Client: I have a 92-residue minibinder and its target, a DUF211 domain-containing protein from Ignicoccus.

Target: MGKIKRLLLDTLKPLKGLSIIDIAKEIVDMEGLGRVTIKVDEMDVETVTLSIIVEGDDIDFEKLKAALEERGVVIHSIDEVTAEKE

Starting binder: RIRMLDMSADGEETLEFLLDISGMSDEEKDDFFDNRDEFAVLMFEVLGGDADDLEIDWFPDEEDPDVLYLTLEGDVENFEEVREIIAARAAQ

Structure prediction before any mutation:
Amino acid sequence: MGKIKRLLLDTLKPLKGLSIIDIAKEIVDMEGLGRVTIKVDEMDVETVTLSIIVEGDDIDFEKLKAALEERGVVIHSIDEVTAEKE
Amino acid sequence: RIRMLDMSADGEETLEFLLDISGMSDEEKDDFFDNRDEFAVLMFEVLGGDADDLEIDWFPDEEDPDVLYLTLEGDVENFEEVREIIAARAAQ
């Protein structure tokens, strides 16, 4: 069964709340993850648009989505998915 | 919609940001200017900064009224994480 190794997420977050540094540190600690990269794409007076790259051995998307949502990050789309055989 | 055109550090205690507000309506711009210091604090904090004792200065670009300079000045420790983001962005 294939395993998800990398996701590129287009997301939105309120300006209020955790910093992107805190989010990256907390998310990367999840089981199956090895690297989280967050880039600020755009800002508005109330929100920030983030590109989030998540890399790992066996990414559980539903757990990742829930963890991001707990921190105020809403996923608009999955822009890239990388899977590997194993 | 606000676009961040540039982020730079001027020494250890000063950050400069170049912002493009051309994507806002006239009404959105009025609300932004009324609340711009709150936005600056939130922007700095979303990047990992600590806004205690933060000095905020705004001034427009001489050639484009929709381009704004934002200068933040404060304690060097409050800027450490933001400077790392600026350095990583410049390496791209």

How does the binder sit?

Consultant: It has no reliably modelled position on the target. All structures and binding outcomes here are predictions from a modelled interface, not measurements. Each mutant is compared with the parent, the best design so far.

Client: Will changing the binder's aspartate 53 to asparagine let it engage the target more strongly?

Consultant: Yes, more strongly, by prediction. The replacement removes a negative charge from a loop, and the binder now settles into a pose. Asn53 has no consistent target contact, so the interface doesn't explain why. This mutant becomes the parent.

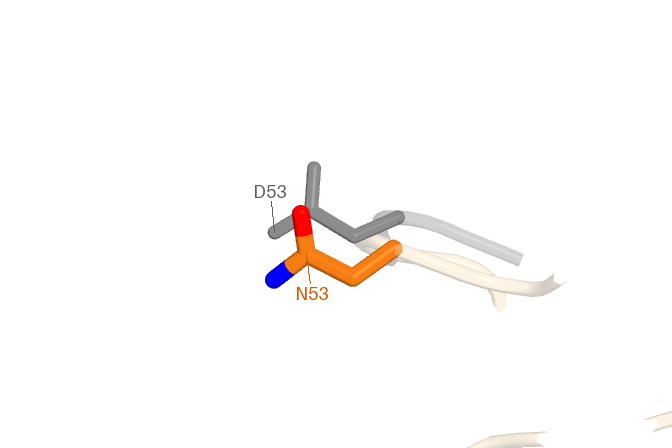
Aspartate 53 to asparagine, with no target residue near enough to draw; close-ups show old side chains gray, new ones orange and target residues blue. In every panel, a dashed line is a polar contact in that particular model; the text follows the consensus of the predictions, so the two can differ.

Client: How does glycine 48 to glutamate compare with the parent?

Consultant: It probably underperforms by a wide margin. Gly48, in a loop, grazes the target's Ser19 and Ile21, and the mutant has no dependable pose. Glutamate may crowd that spot or restrict the backbone.

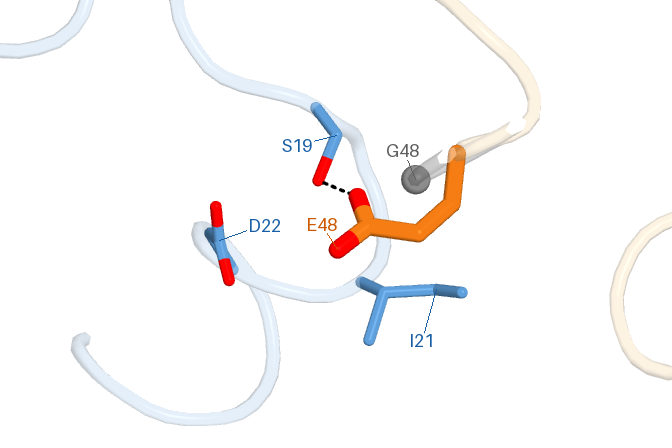
Glycine 48 to glutamate, beside target Ser19, Ile21 and Asp22.

Client: Is leucine 42 to phenylalanine harmful or helpful?

Consultant: Harmful, the prediction suggests. Leu42, in the first helix, rests against the target's Leu15 and Lys16. With phenylalanine the docking becomes uncertain, perhaps because a rigid ring fits poorly there.

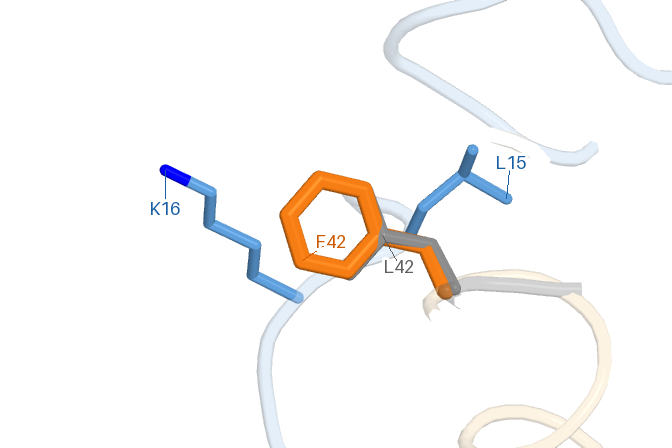
Leucine 42 to phenylalanine, with target Leu15 and Lys16.

Client: True or false: arginine 1 to asparagine, leucine 42 to tyrosine and glutamine 92 to threonine would together cost some binding.

Consultant: True, predicted binding is lost, along with a clear pose. In the parent, Arg1 brushes the target's Met43 and Asp44, Leu42 meets Leu15 and Lys16, and Gln92 lies against Lys39. Another ring at 42 is suspect, but isn't tested alone.

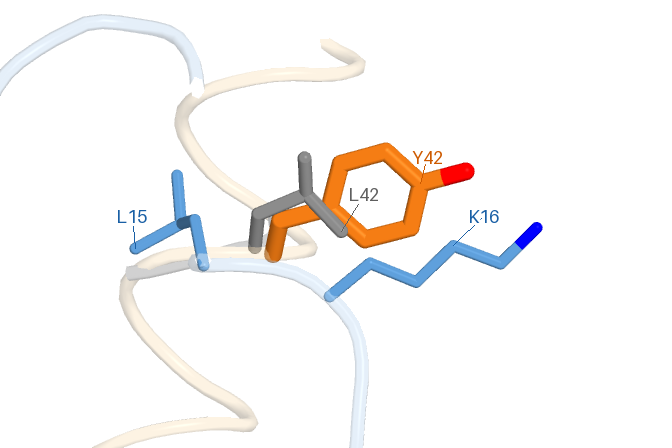
Leucine 42 to tyrosine, with target Leu15 and Lys16.

Client: What is the expected affinity change for leucine 47 to glutamine?

Consultant: A decrease. Leu47, in the first helix, presses on the target's Ile20, and the mutant finds no settled position. A polar amide presumably covers that hydrophobic side chain poorly.

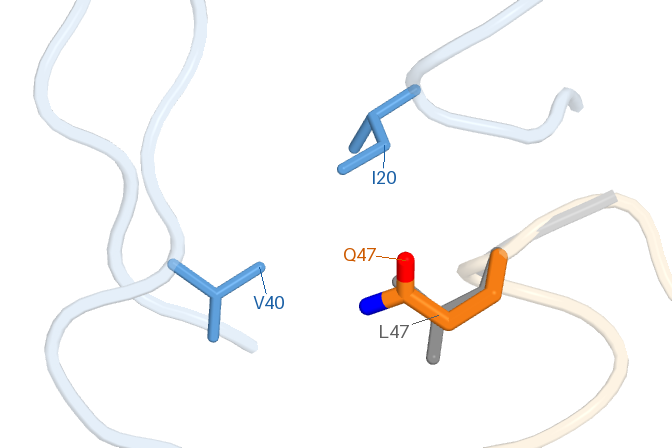
Leucine 47 to glutamine, near target Ile20 and Val40.

Client: Will isoleucine 85 to phenylalanine strengthen engagement?

Consultant: No, predicted binding is about as strong. Both residues reach the target's Ile20 from the second helix. The binder's Glu81 leaves Ile21 and replaces Glu77 as the like charge near the target's Asp22, so that repulsion seems merely to move. The parent stays.

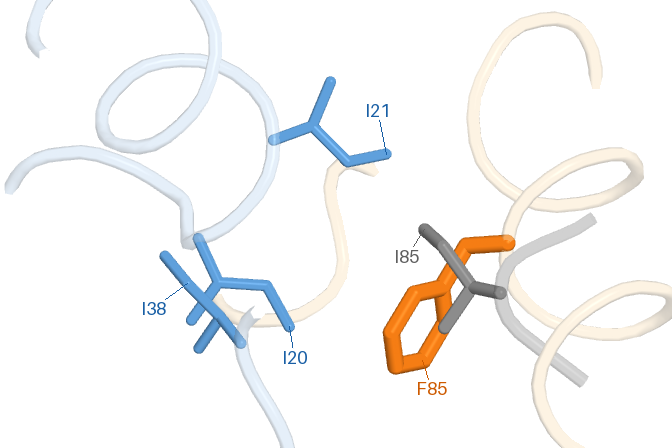
Isoleucine 85 to phenylalanine near target Ile20, Ile21 and Ile38, with the old binder laid onto the new pose.

Client: How do you rate valine 46 to serine?

Consultant: It probably underperforms the parent. Val46, in the first helix, nestles against the target's Leu15 and Ile20 and forms a backbone hydrogen bond with Ile20. Serine leaves the pose uncertain, likely because it offers too little hydrophobic surface.

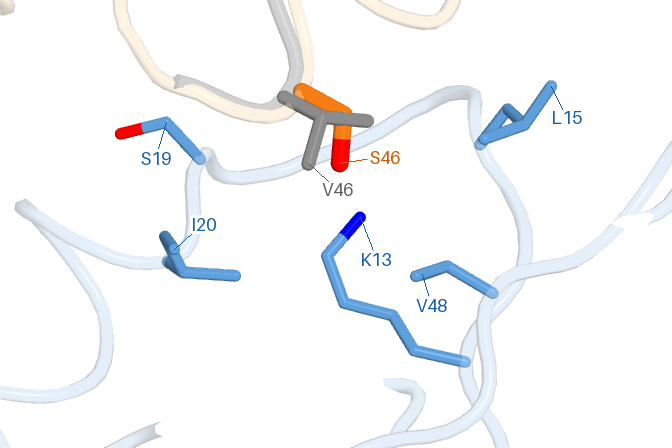
Valine 46 to serine, with target Leu15, Ile20 and Val48.

Client: Are phenylalanine 39 to methionine, leucine 42 to phenylalanine and valine 46 to alanine harmful or helpful together?

Consultant: Very harmful, apparently, with no reliable pose predicted. Phe39 lies on the target's Leu15 and Val45, and the parent's other two residues also touch Leu15. Altering so much around one leucine may undo the patch, though the blame can't be divided.

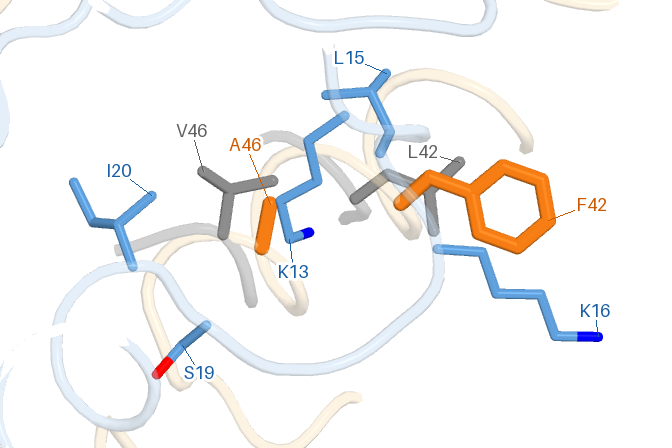
Valine 46 to alanine and leucine 42 to phenylalanine, near target Leu15, Lys16 and Ile20.

Client: True or false: alanine 88 to tryptophan would cost some binding.

Consultant: True, a loss is predicted. Ala88, in the second helix, only skims the target's Thr37 and Lys39. The mutant lacks a clear pose, suggesting too little room for tryptophan.

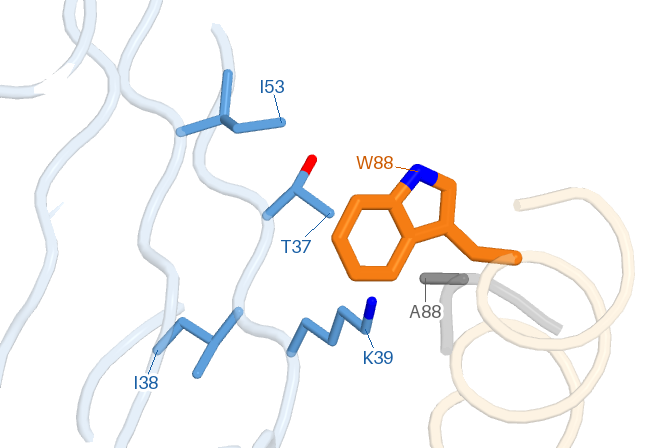
Alanine 88 to tryptophan, near target Thr37, Ile38 and Lys39.

Client: What affinity change is expected for valine 46 to phenylalanine?

Consultant: An increase. Phe46 keeps valine's contacts with the target's Leu15 and Ile20, including the backbone hydrogen bond, and also reaches Val40, Met43 and Val48. The ring seems to fill a hydrophobic hollow that valine only partly occupies. The binder's Glu77 also no longer sits close to the target's Asp22. This is the new parent.

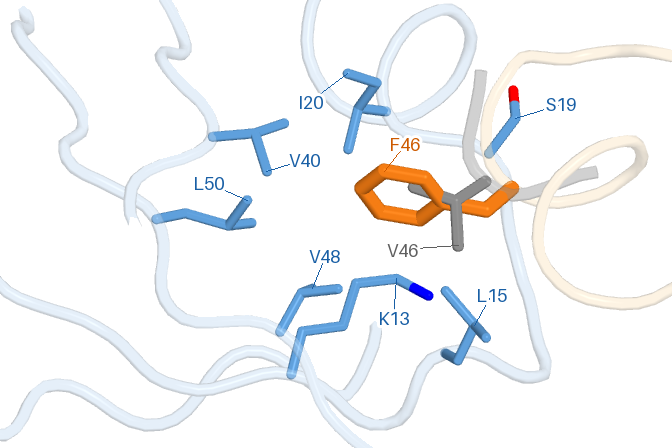
Valine 46 to phenylalanine, among target Leu15, Ile20, Val40, Val48 and Leu50.

Client: Will arginine 1 to serine, methionine 4 to isoleucine and leucine 42 to aspartate strengthen engagement?

Consultant: No, predicted binding is much weaker and the pose is unresolved. In this parent, Arg1 forms a salt bridge with the target's Glu42, Met4 touches Val40, and Leu42 meets Leu15 and Lys16. Any of these replacements could be responsible.

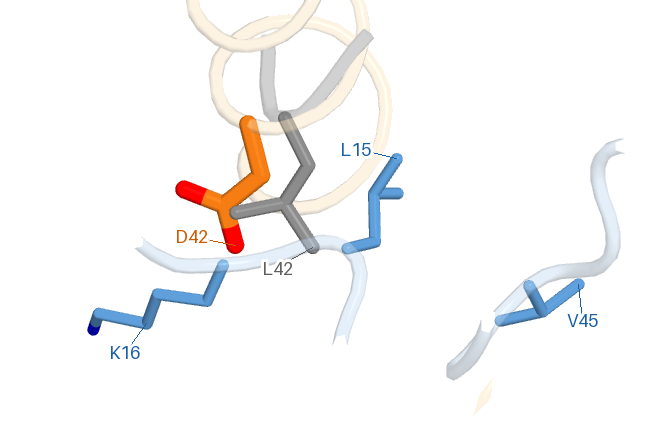
Leucine 42 to aspartate, near target Leu15, Lys16 and Val45.

Client: How does methionine 4 to isoleucine compare on its own?

Consultant: It probably falls far below the parent, again without a dependable pose, so it could account for the previous loss. In this setting, the shorter, branched isoleucine may be unable to reach from the first strand to the target's Val40 as methionine does.

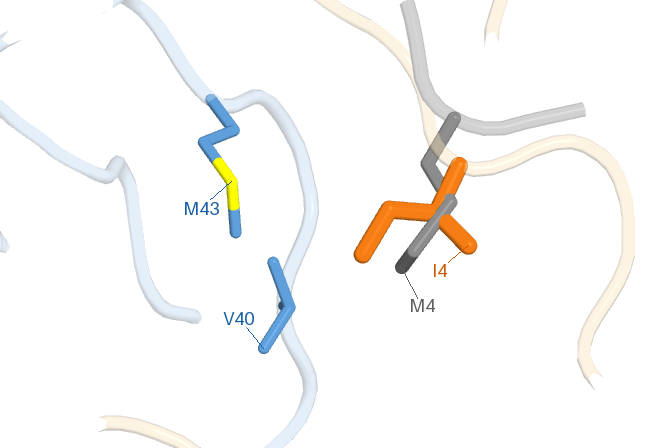
Methionine 4 to isoleucine, with target Val40 and Met43.

Client: Is valine 82 to glutamate harmful or helpful?

Consultant: Harmful, according to the prediction. Position 82, in the second helix, still touches the target's Ile21, but the binder's Leu47 loses Ile20 and Asn78 loses its hydrogen bond to Lys25. A charge against this hydrophobic surface may unsettle its neighbours.

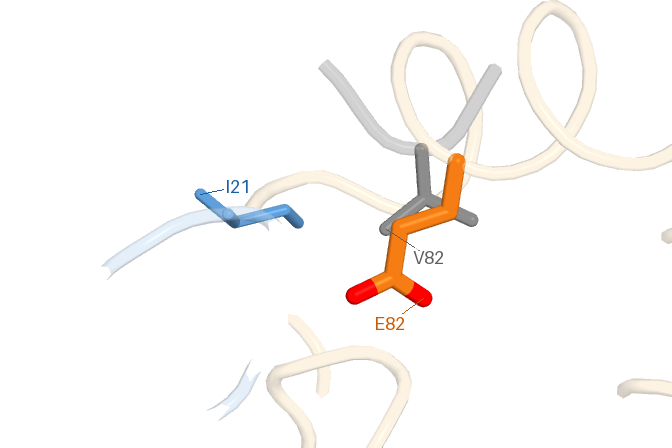
Valine 82 to glutamate, beside target Ile21.

Client: True or false: phenylalanine 39 to tyrosine, leucine 47 to isoleucine and glutamate 81 to aspartate would cost some binding.

Consultant: True, modelled binding drops. Tyr39 keeps the target's Leu15 and Val45 but loses Met43. Ile47 still meets Ile20, and Asp81 preserves both the Ile21 contact and a salt bridge with Lys25. The binder's Ile85 gains Ile21 as Asn78 loses it. These modest shifts single out no culprit.

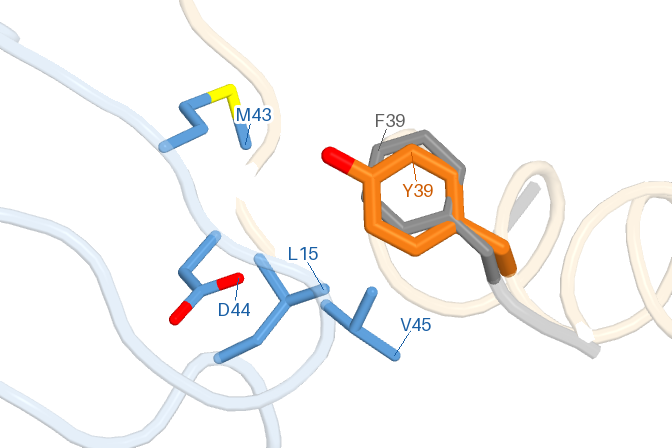
Phenylalanine 39 to tyrosine, near target Leu15, Met43 and Val45.

Client: What is the expected affinity change for arginine 1 to serine, leucine 42 to aspartate and methionine 43 to leucine?

Consultant: An increase. Ser1 gives up the salt bridge with the target's Glu42 and just brushes Asp44. Asp42 keeps Leu15 and Lys16, and the binder's Leu43, like its methionine, touches the target's Met43. A negative charge beside Lys16 plausibly helps, but the gain belongs to the set. All three carry forward.

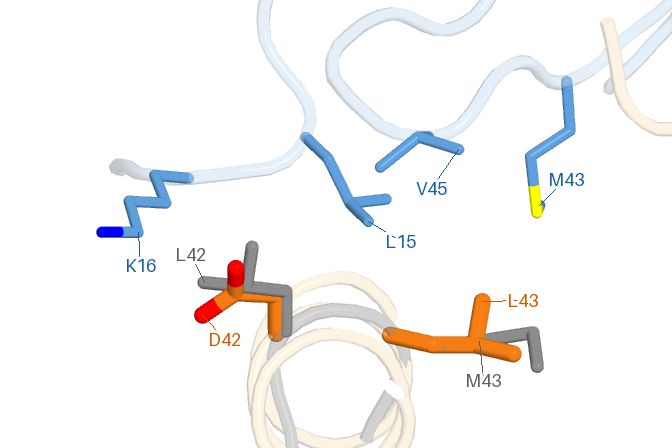
Leucine 42 to aspartate and methionine 43 to leucine, near target Leu15, Lys16 and Met43.

Client: Will phenylalanine 39 to methionine, phenylalanine 46 to glutamate and leucine 47 to methionine strengthen engagement?

Consultant: No, a large loss is predicted, with no settled pose. The parent's Phe39 covers the target's Leu15, Met43 and Val45, Leu47 meets Ile20, and Phe46 sits among Leu15, Ile20, Val40, Val48 and Leu50. Burying a charge in that hollow is the likeliest cause, though it isn't isolated.

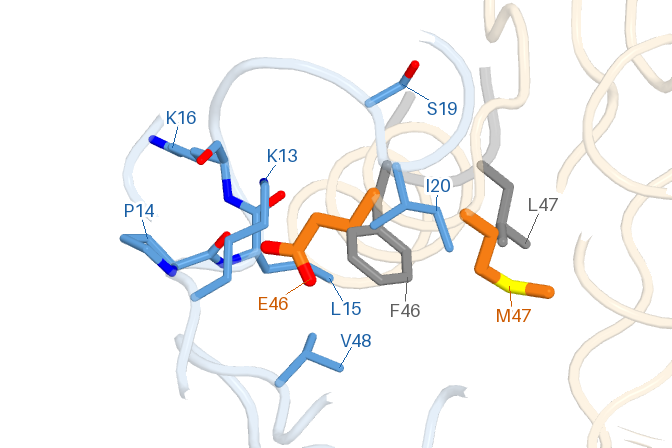
Phenylalanine 46 to glutamate and leucine 47 to methionine near target Leu15, Ile20 and Val48, with the mutant laid onto the parent's pose.

Client: How do methionine 4 to isoleucine, phenylalanine 39 to leucine and aspartate 75 to glutamate compare with the parent?

Consultant: Together they probably match it, so the parent stays. Met4 now lies on the target's Met43, a contact isoleucine keeps, which may be why it is tolerated here. Leu39 retains only Val45, while the binder's Leu43 shifts from Met43 to Leu15. Ser1 gains a backbone hydrogen bond to Asp44, and Met24 takes over from Ile2 against Val45. Position 75, in a loop, has no lasting target contact either way.

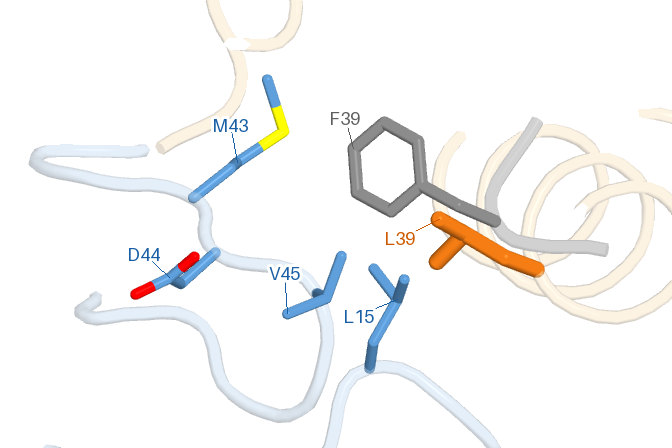
Phenylalanine 39 to leucine, near target Leu15, Met43 and Val45.

Client: Are methionine 4 to isoleucine, phenylalanine 39 to leucine and phenylalanine 79 to proline harmful or helpful?

Consultant: Helpful, by prediction, and all three carry forward. The binder's Ile4 and Ile2 gain backbone hydrogen bonds with the target's Met43 and Val45, as in strand pairing, and Met7 reaches Val40. Leu39 again keeps only Val45 and Leu43 moves to Leu15, while Phe46 loses Leu50 and Ile2 loses Asp44. Position 79 has no consistent target contact. Proline may suit the start of the second helix, but this mutant also differs from the previous one at 75.

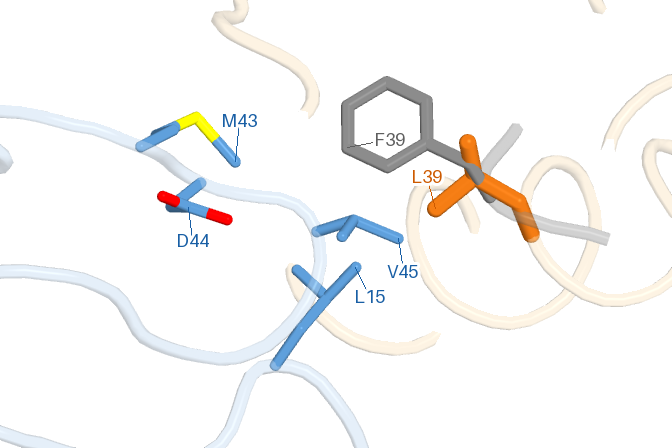
Phenylalanine 39 to leucine, with target Leu15, Met43, Asp44 and Val45.

Client: True or false: glutamate 81 to alanine would cost some binding.

Consultant: True, predicted binding falls. Ala81 still touches the target's Ile21, but the binder's Glu77 ends up near the like-charged Asp22, and Ile4 loses its backbone bond to Met43. The longer side chain may help hold the binder's orientation.

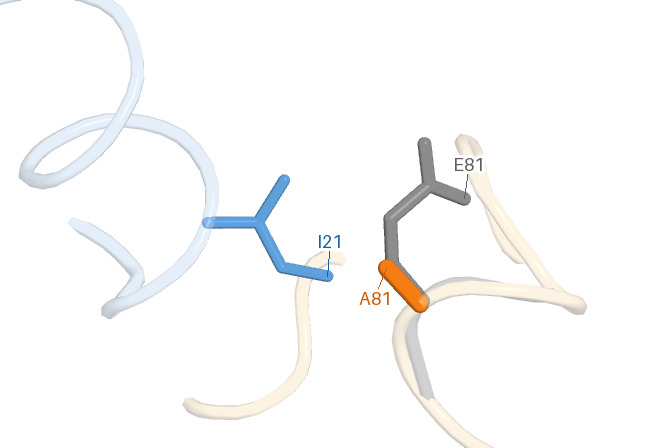
Glutamate 81 to alanine, beside target Ile21.

Client: Which design is best overall?

Consultant: The current parent, predicted to bind far better than the start and with a confidently modelled interface. It carries Ser1, Ile4, Leu39, Asp42, Leu43, Phe46, Asn53 and Pro79.

Final binder: SIRILDMSADGEETLEFLLDISGMSDEEKDDFFDNRDELAVDLFEFLGGDADNLEIDWFPDEEDPDVLYLTLEGDVENPEEVREIIAARAAQ

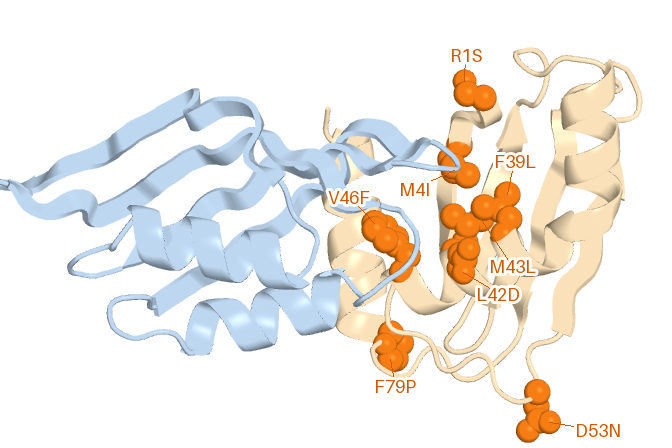
The final complex, target pale blue and binder pale orange, with side chains that differ from the start as orange spheres.

Client: What does this target want from a binder?

Consultant: The predictions favor a large hydrophobic side chain at binder position 46, where phenylalanine sits among the target's Leu15, Ile20, Val40, Met43 and Val48. Nonpolar residues surround it: the binder's Leu39 on Val45, Leu43 on Leu15, Met7 on Val40 and Met43, and Ile85 on Ile20 and Ile21. The first strand pairs through the backbones of Ile2 and Ile4 with the target's Val45 and Met43.

At the rim they favor polar partners. In the final model, the binder's Asp42 forms a salt bridge with Lys16, Asn78 and Gln92 hydrogen-bond to Lys25 and Asp41, and the long side chains of Glu81 and Arg89 rest on Ile21 and Val40.

They argue against polar or charged residues at binder positions 46, 47 and 82, rings at 42, glutamate at 48, tryptophan at 88 and alanine at 81. Isoleucine at 4 depends on its surroundings, so a replacement is best judged in the design that will carry it.